Student: The target is a PepSY domain-containing protein from Cyanophyceae.

Target sequence: MSNPSSPTSATSAPEVGTPVDRLSDFVGARAGQAENAIQERGYRFVKADNSSGDAVYSYWQEIDTQYCVVIRTAEGRYDSIIYNGAAGNCQP

Starting antibody Fv: VH: EVKLVESGGDLVKPGGSLKLSCAASGFTVSDYTMSWVRQTPDKRLEWVATIYRGGGRTYYPDSVKGRFTISRDNAKNTLYLQIDSLKSEDTAIYFCARNNLNKGMEYWGQGTSVTVSS VL: DIVMTQSPATLSVTPGDRVSLSCRASQTILAFLHWYQQKSHESPRLLIKFASTLMSGIPSRFSGSGSGSDFTLSINSVEPEDVGVYYCQNDYRFPYTFGGGTKLEIK

Here is the predicted structure of the unmutated complex.
Amino acid sequence: MSNPSSPTSATSAPEVGTPVDRLSDFVGARAGQAENAIQERGYRFVKADNSSGDAVYSYWQEIDTQYCVVIRTAEGRYDSIIYNGAAGNCQP
Amino acid sequence: EVKLVESGGDLVKPGGSLKLSCAASGFTVSDYTMSWVRQTPDKRLEWVATIYRGGGRTYYPDSVKGRFTISRDNAKNTLYLQIDSLKSEDTAIYFCARNNLNKGMEYWGQGTSVTVSS
Amino acid sequence: DIVMTQSPATLSVTPGDRVSLSCRASQTILAFLHWYQQKSHESPRLLIKFASTLMSGIPSRFSGSGSGSDFTLSINSVEPEDVGVYYCQNDYRFPYTFGGGTKLEIK
């Protein structure tokens, strides 16, 4: 069951790595300035991973589809915003 | 038009030092993340240094950390790689590259050849 | 370090064949995987970023797929100009390691 709250037939998530068109204008934006705007567009923060040393990977759930989104932040700016598959891919 | 031209490759003895240059045109080096990648004689590619745009934080793999130093000179629009304590395994063609933000290496120079031989 | 393993080492094909090149990462790298083509006596050329996004100017016969630790570069119908070595690269965390390459050649 890929979309438990969906009223329609299950649809497959966009291919992992696909740019999130609804957030494409935030690529290059300062991370601290865009966070509220991202939430207002229907994304819920799930977790962040700082372990790489040169980038932060934050995981966001797209509320209307339940898809997982990964935002990479480097040097204080979002450098990629891509789909990471179904909701389970955002879980620890 | 984006162009990258490496120079400074040479034949050197183990333990020696060399400074490679990468002259950039068509863009300002400090506005972009820049990298050095080497290709060894067996055709394998190895990333060896990155300098981030703006503040210029640098990163290196353990194989070269402490021996290699990436830097740039904004007045000359030139990227550098200082390579010290050279070893035979440093023999390679050295490419400079411009990253697309932190994405892959979109623009590459033609490379400069370093040979470390006793 | 993340080890990138490419297979096969060499792929000999006839023009028009559909081919698939494999790249495996030793741990998950999500979709932070890039593909490069290097033709003889040339510098590498970025073909595909983030596993599946084709770079501008790259022919549509090229495509990429996969995520996590298993990735595939596909060429729908090989052309003679596609001869070269194809490399995958981890862009998830440093060191940004490359695979050993797959050499594509025409029989």
């Amino acid at each position: 069951m890929s979309n438990p709250s969906s009223p329609t037939s299950a649809t497959s998530a966009p291919e992992v790595g696909t740019p999130v068109d609804r957030l494409s204008d935030f690529v290059g934006a300062r991370a601290g300035q865009a966070e509220n705007a991202i939430q207002e567009r229907g994304y819920r923060f799930v977790k962040a991973d700082n372990s790489s040393g040169d980038a932060v990977y934050s995981y966001w759930q797209e509320i209307d589809t339940q898809y997982c989104v990964v935002i990479r932040t480097a040097e204080g700016r979002y450098d990629s915003i891509i789909y990471n598959g179904a909701a389970g891919n955002c879980q620890p | 038009e984006v162009k990258l031209v490496e120079s400074g490759g040479d034949l050197v003895k183990p333990g020696g030092s060399l400074k490679l240059s990468c002259a950039a045109s068509g863009f300002t080096v400090s506005d972009y993340t820049m990298s050095w990648v080497r290709q060894t004689p067996d055709k394998r590619l190895e990333w060896v240094a990155t300098i981030y745009r703006g503040g210029g934080r640098t990163y290196y793999p353990d194989s070269v950390k402490g021996r290699f130093t990436i830097s740039r000179d904004n007045a000359k629009n030139t990227l550098y790689l200082q390579i010290d304590s050279l070893k035979s395994e440093d023999t390679a063609i050295y490419f400079c590259a411009r990253n697309n933000l932190n994405k892959g290496m979109e623009y590459w120079g033609q490379g400069t050849s370093v040979t470390v031989s006793s | 370090d993340i080890v990138m393993t490419q297979s096969p080492a060499t792929l000999s094909v006839t023009p028009g064949d559909r081919v698939s090149l494999s790249c495996r990462a030793s741990q998950t790298i999500l979709a932070f995987l890039h593909w490069y083509q290097q033709k003889s006596h040339e510098s590498p050329r970025l073909l595909i970023k983030f596993a599946s996004t084709l770079m501008s100017g790259i022919p549509s016969r090229f495509s990429g797929s996969g995520s996590g630790s298993d990735f595939t570069l596909s060429i729908n119908s090989v052309e003679p100009e596609d001869v070269g070595v194809y490399y995958c690269q981890n862009d998830y965390r440093f060191p940004y390691t490359f695979g050993g390459g797959t050499k594509l050649e025409i029989k």

Tutor: All structures and binding outcomes here are computed, not measured.

Student: Numbering each chain sequentially, light-chain Leu30 rests on target Val70, and light-chain Ser52 on target Glu15. Does the L30I/S52P variant hold the target more tightly?

Tutor: Yes, by prediction, and it becomes the best design so far. Ile30 only grazes target Tyr59 and Asn84, while Pro52 meets target Glu15 and Gly17. Proline may steady its loop, though neither mutation is isolated.

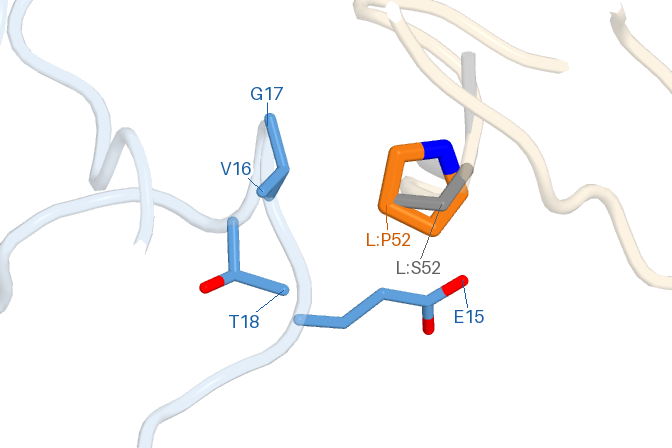
Light-chain S52P near target Glu15 and Gly17, with the old side chain gray, the new orange and target residues blue. Dashes in these pictures mark polar contacts in a single prediction; the text follows the consensus of the predictions, so the two can differ.

Student: Heavy-chain Tyr59 touches target Asp54; light-chain Ala31 and Phe50 touch target Val16 and Ser80. Does Y59F/A31Y/F50N gain or lose affinity against the best design so far?

Tutor: It loses predicted affinity. Phe59 still touches target Asp54 and Tyr31 reaches target Gly17 and Ile82, but Asn50 finds no lasting partner. Light-chain Phe32 also leaves target Val70 and Ile82, so disrupted hydrophobic packing may be responsible.

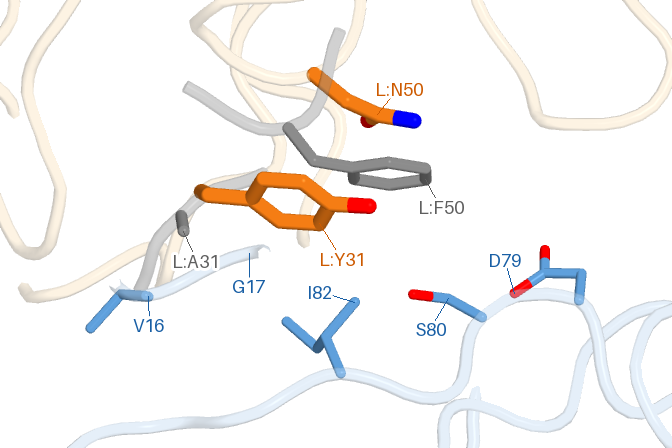
Light-chain A31Y and F50N near target Val16, Gly17, Ser80 and Ile82.

Student: Light-chain Thr53 skims target residues 17–19. Light-chain Arg93 salt-bridges target Asp49, hydrogen-bonds target Ser51 and touches target Ser52. Would T53M/R93I push affinity up or down?

Tutor: Down, in the model. Met53 settles against target Pro19, but Ile93 merely brushes target Ser52. The new packing probably cannot repay arginine's lost polar bonds.

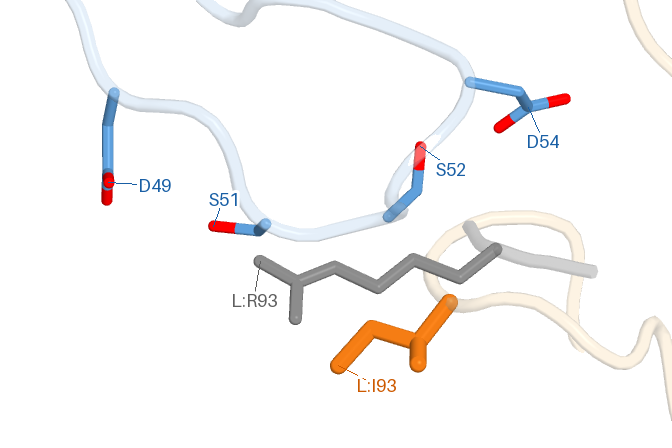
Light-chain R93I near target Asp49, Ser51 and Ser52.

Student: Heavy-chain Leu101 touches target Asp79. Light-chain Phe32 nestles among target Tyr57, Val70, Arg72 and Ile82, and light-chain Pro52 against target Glu15 and Gly17. Is L101F/F32S/P52S a stronger binder?

Tutor: No, it is predicted to be far weaker. No reliable binding arrangement emerges, so new contacts cannot be read. Losing the large ring at 32 is a plausible cause.

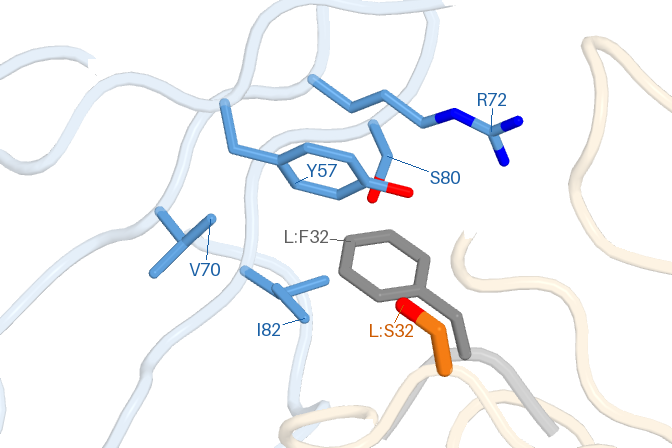
Light-chain F32S with target Tyr57, Val70, Arg72 and Ile82.

Student: Heavy-chain Arg57 salt-bridges target Glu75, and heavy-chain Lys103 lies against like-charged target Arg72. Light-chain Tyr92 meets target Tyr57 through packing and a backbone hydrogen bond. Does R57N/K103L/Y92L hold on more tightly?

Tutor: Seemingly not; its modelled grip loosens greatly. Asn57 hydrogen-bonds target Glu75, Leu103 touches target Arg72 and Asp79, and Leu92 keeps tyrosine's contacts. However, salt bridges vanish at heavy-chain 57 and light-chain Asp91 and Arg93, which may explain the drop.

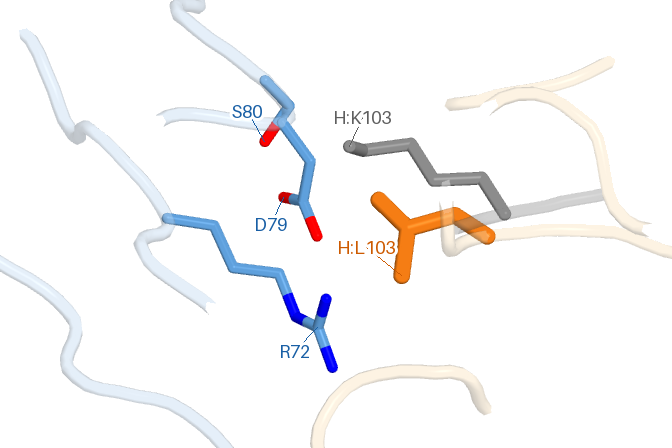
Heavy-chain K103L near target Arg72, Asp79 and Ser80.

Student: Take heavy-chain L101I, beside target Asp79, with light-chain F32D, replacing the ring amid target Tyr57, Val70, Arg72 and Ile82. Is affinity gained or lost?

Tutor: Much predicted affinity is lost. Ile101 adds contact with target Val27, but Asp32 offers just a hydrogen bond to target Tyr57. A small, charged group probably suits this largely hydrophobic patch poorly.

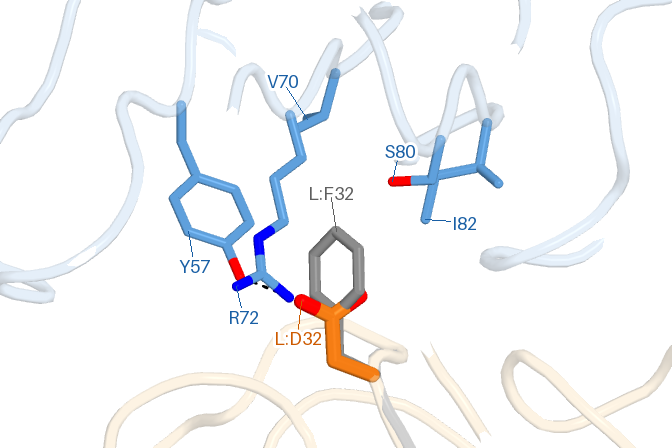
Light-chain F32D near target Tyr57, Val70, Arg72 and Ile82.

Student: Heavy-chain Tyr52 touches target Glu75, heavy-chain Arg53 sits near target Arg77, and light-chain Tyr92 leans on target Tyr57. Which way would Y52D/R53Y/Y92R move affinity?

Tutor: Down, by prediction. Tyr53 meets target Glu75 and Arg77, and Arg92 takes over light-chain Arg93's salt bridge to target Asp49. Asp52 puts negative charge beside target Glu75, and that repulsion may outweigh any gains.

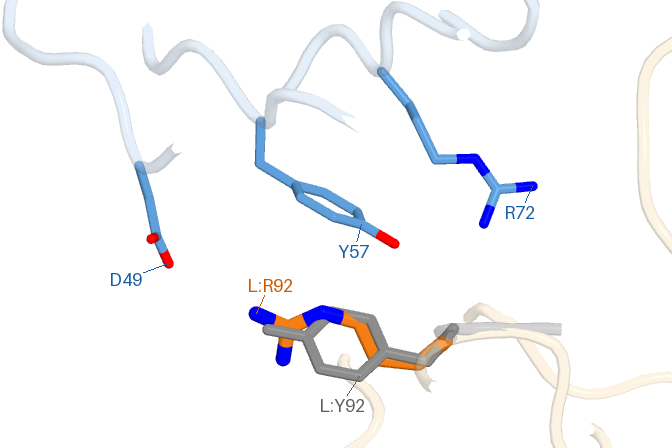
Light-chain Y92R near target Asp49, Tyr57 and Arg72.

Student: Heavy-chain Lys103 adjoins target Arg72, light-chain Phe32 covers the patch around target Val70, and light-chain Phe94 grazes target Asp54. Is K103R/F32W/F94Y a stronger binder?

Tutor: Yes, it is predicted to be stronger and becomes the best design so far. Arg103, though still near target Arg72, salt-bridges target Asp54 and Asp79. Trp32 keeps the patch covered and hydrogen-bonds target Ser80, while Tyr94's contact stays slight. The added polar bonds plausibly help.

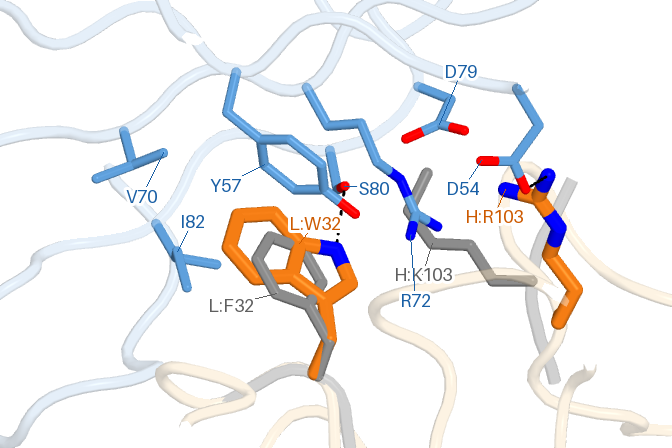
Light-chain F32W and heavy-chain K103R near target Asp54, Tyr57, Arg72, Asp79 and Ser80.

Student: Light-chain Ile30 skims target Val16, Tyr59, Ile82 and Asn84; light-chain Trp32 and Tyr92 bond to target Ser80 and Tyr57. Does I30L/W32F/Y92F grip more tightly?

Tutor: Seemingly not; its computed grip stays similar, so it is not kept. Leu30 reaches target Val70, Phe32 loses target Ser80 but retains the other packing, and Phe92 preserves tyrosine's contacts. These aromatic exchanges appear tolerated, although opposing effects could cancel.

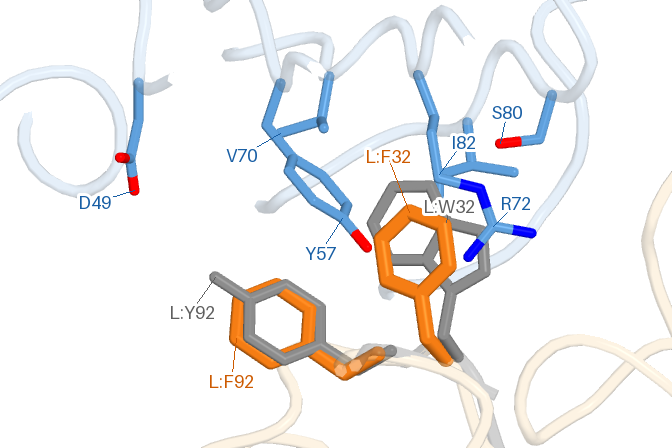
Light-chain W32F and Y92F near target Tyr57, Val70, Arg72 and Ser80.

Student: Light-chain Phe50 touches target Gly17, Ser80 and Ile82. Light-chain Asp91 holds target Arg72 by a salt bridge and a backbone hydrogen bond. Explain whether F50M/D91M gains or loses affinity.

Tutor: It loses predicted affinity heavily. Met50 retains only target Ile82, and Met91 just brushes target Tyr57. Flexible, neutral methionine probably replaces neither the broad ring nor the charge.

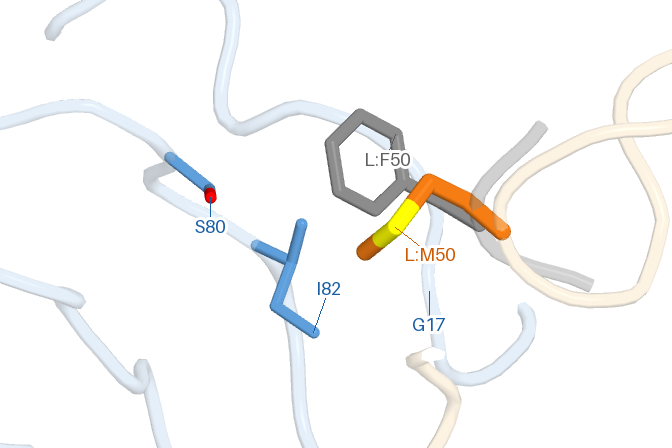
Light-chain F50M near target Gly17, Ser80 and Ile82.

Student: Heavy-chain Arg57 and Tyr59 bond to target Glu75, and heavy-chain Arg103 to target Asp54 and Asp79. In your opinion, does R57K/Y59N/R103K push affinity up or down?

Tutor: Far down, in the model. Lys57 has no stable contact, Asn59 hardly reaches target Asp54, and Lys103 lies against target Arg72 without the salt bridges. Positive charge alone seems insufficient; arginine's reach and forked tip may matter.

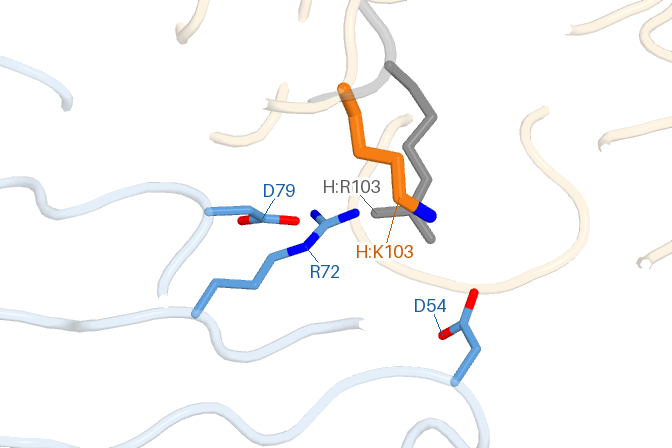
Heavy-chain R103K near target Asp54, Arg72 and Asp79.

Student: Heavy-chain Arg53 faces target Arg77, heavy-chain Leu101 now touches target Val27, and light-chain Tyr92 rests on target Tyr57. Is R53E/L101H/Y92F a stronger binder?

Tutor: Yes, stronger by prediction, making it the best design so far. Glu53 salt-bridges target Arg77, His101 grazes target Asp79, and Phe92 keeps tyrosine's contacts. Light-chain Tyr96 also gains a hydrogen bond to target Arg72. Turning repulsion into attraction is a plausible reason, though R53E is never tested alone.

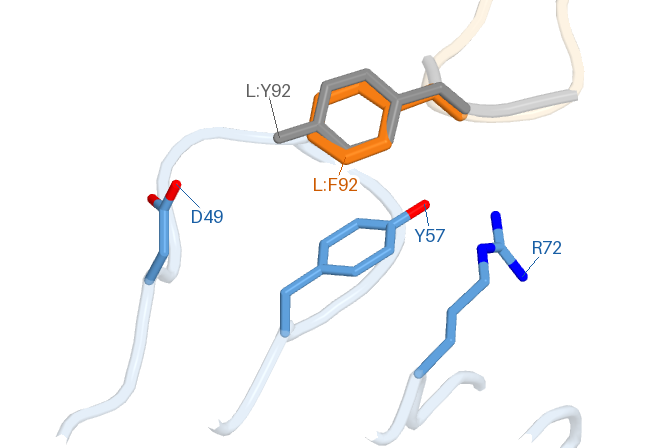
Light-chain Y92F near target Asp49, Tyr57 and Arg72.

Student: Light-chain Asp91 now only skims target Tyr57 and Arg72, while light-chain Phe92 lies against that tyrosine. Does D91G/F92L hold on more tightly?

Tutor: Seemingly not; its predicted grip loosens sharply. Gly91 remains in slight contact and Leu92 still meets target Tyr57, adding a backbone hydrogen bond to target Arg72, so local contacts explain little. Glycine may loosen the loop, and heavy-chain Arg103 loses its bridge to target Asp79.

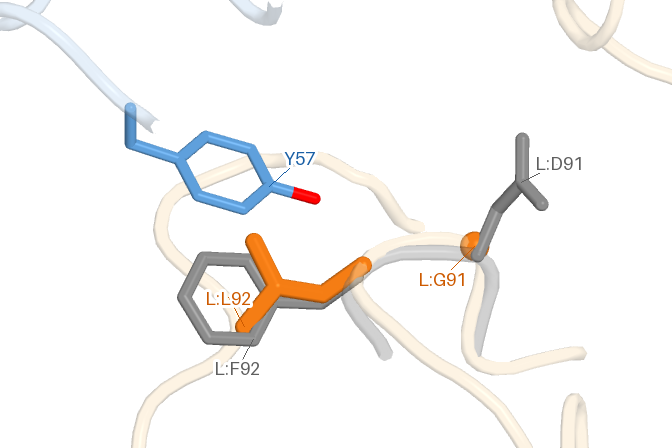
Light-chain F92L and D91G near target Tyr57.

Student: Heavy-chain Tyr52 hydrogen-bonds target Asp54 and touches target Ala74 and Glu75. Light-chain Phe92 covers target Tyr57, and light-chain Tyr94 covers target Gly53 and Asp54. Does Y52K/F92T/Y94F gain or lose affinity?

Tutor: A large loss is predicted. Lys52 touches only target Glu75, Thr92 keeps only its backbone hydrogen bond, and Phe94 leaves target Gly53. Reduced aromatic packing probably contributes.

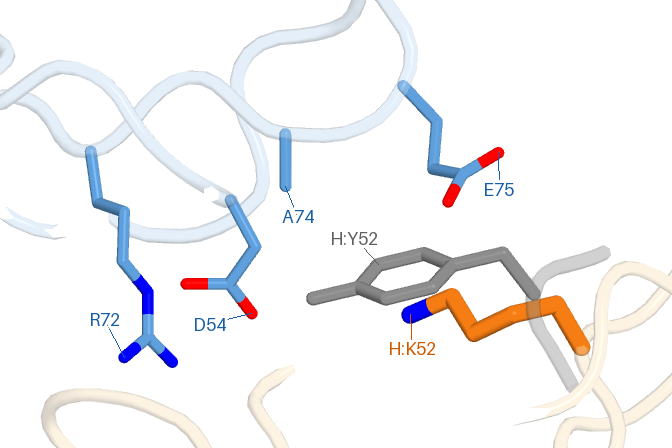
Heavy-chain Y52K near target Asp54, Ala74 and Glu75.

Student: Light-chain Ile30 touches target Asn84, while light-chain Phe92 and Tyr94 cover target Tyr57, Gly53 and Asp54. Would I30L/F92L/Y94G send affinity up or down?

Tutor: Steeply down, by prediction. Leu30 makes only glancing contact, Leu92 stays on target Tyr57, and Gly94 has no consistent partner. Removing the ring at 94 likely costs packing, and leucine may imitate phenylalanine's flat face poorly.

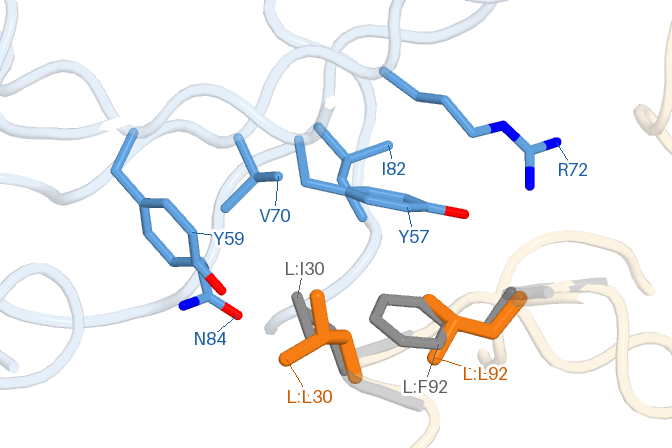
Light-chain F92L and I30L near target Tyr57, Tyr59 and Asn84.

Student: Heavy-chain Tyr52 contacts target Asp54, Ala74 and Glu75. Light-chain Phe92 meets target Tyr57, and light-chain Tyr96 hydrogen-bonds target Asp54 and Arg72. Is Y52L/F92S/Y96A a stronger binder?

Tutor: No, far weaker in the model. Leu52 retains only target Glu75, Ser92 keeps just the backbone bond, and Ala96 loses steady contact. Stripping away rings and their hydrogen-bonding hydroxyls probably outweighs the bonds gained elsewhere.

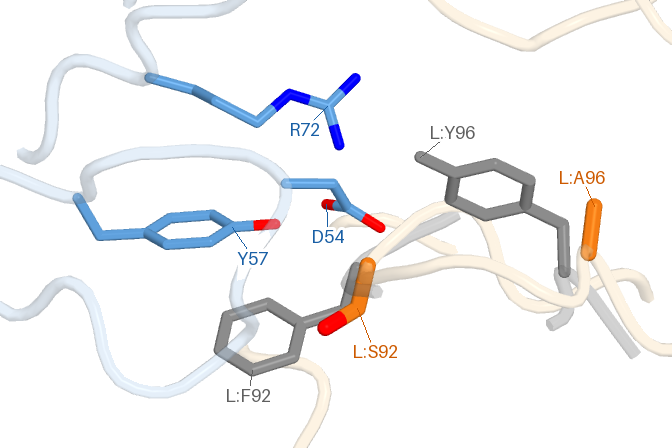
Light-chain F92S and Y96A near target Asp54, Tyr57 and Arg72.

Student: Which design is best overall?

Tutor: The one carrying heavy-chain R53E, L101H and K103R with light-chain I30I's parent mutation L30I, F32W, S52P, Y92F and F94Y. It is predicted to bind far better than the start, with a confidently modelled interface.

Final sequence: VH: EVKLVESGGDLVKPGGSLKLSCAASGFTVSDYTMSWVRQTPDKRLEWVATIYEGGGRTYYPDSVKGRFTISRDNAKNTLYLQIDSLKSEDTAIYFCARNNHNRGMEYWGQGTSVTVSS VL: DIVMTQSPATLSVTPGDRVSLSCRASQTIIAWLHWYQQKSHESPRLLIKFAPTLMSGIPSRFSGSGSGSDFTLSINSVEPEDVGVYYCQNDFRYPYTFGGGTKLEIK

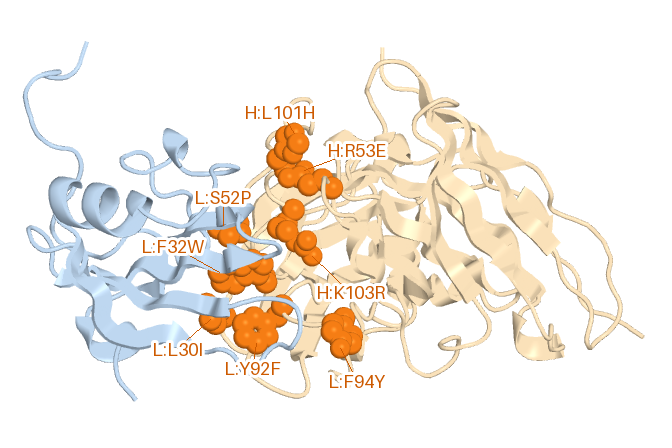
The final complex, with the target pale blue, the binder pale orange and side chains differing from the start as orange spheres.

Student: What does this target want from a binder?

Tutor: Mutations come in groups here, so individual preferences are inferences. The predictions favor an aromatic light-chain surface: tryptophan or phenylalanine at 32 over target Tyr57, Val70, Arg72 and Ile82, phenylalanine at 50, phenylalanine or tyrosine at 92, and tyrosines at 94 and 96 near target Asp54. They also favor keeping light-chain Asp91 and Arg93.

On the heavy chain, they favor tyrosines at 52 and 59, plus complementary charges: Glu53 for target Arg77, Arg57 for target Glu75, and Arg103 for target Asp79. They disfavor replacing interface rings with small or aliphatic side chains, giving up those salt bridges, and placing an acid beside target Glu75.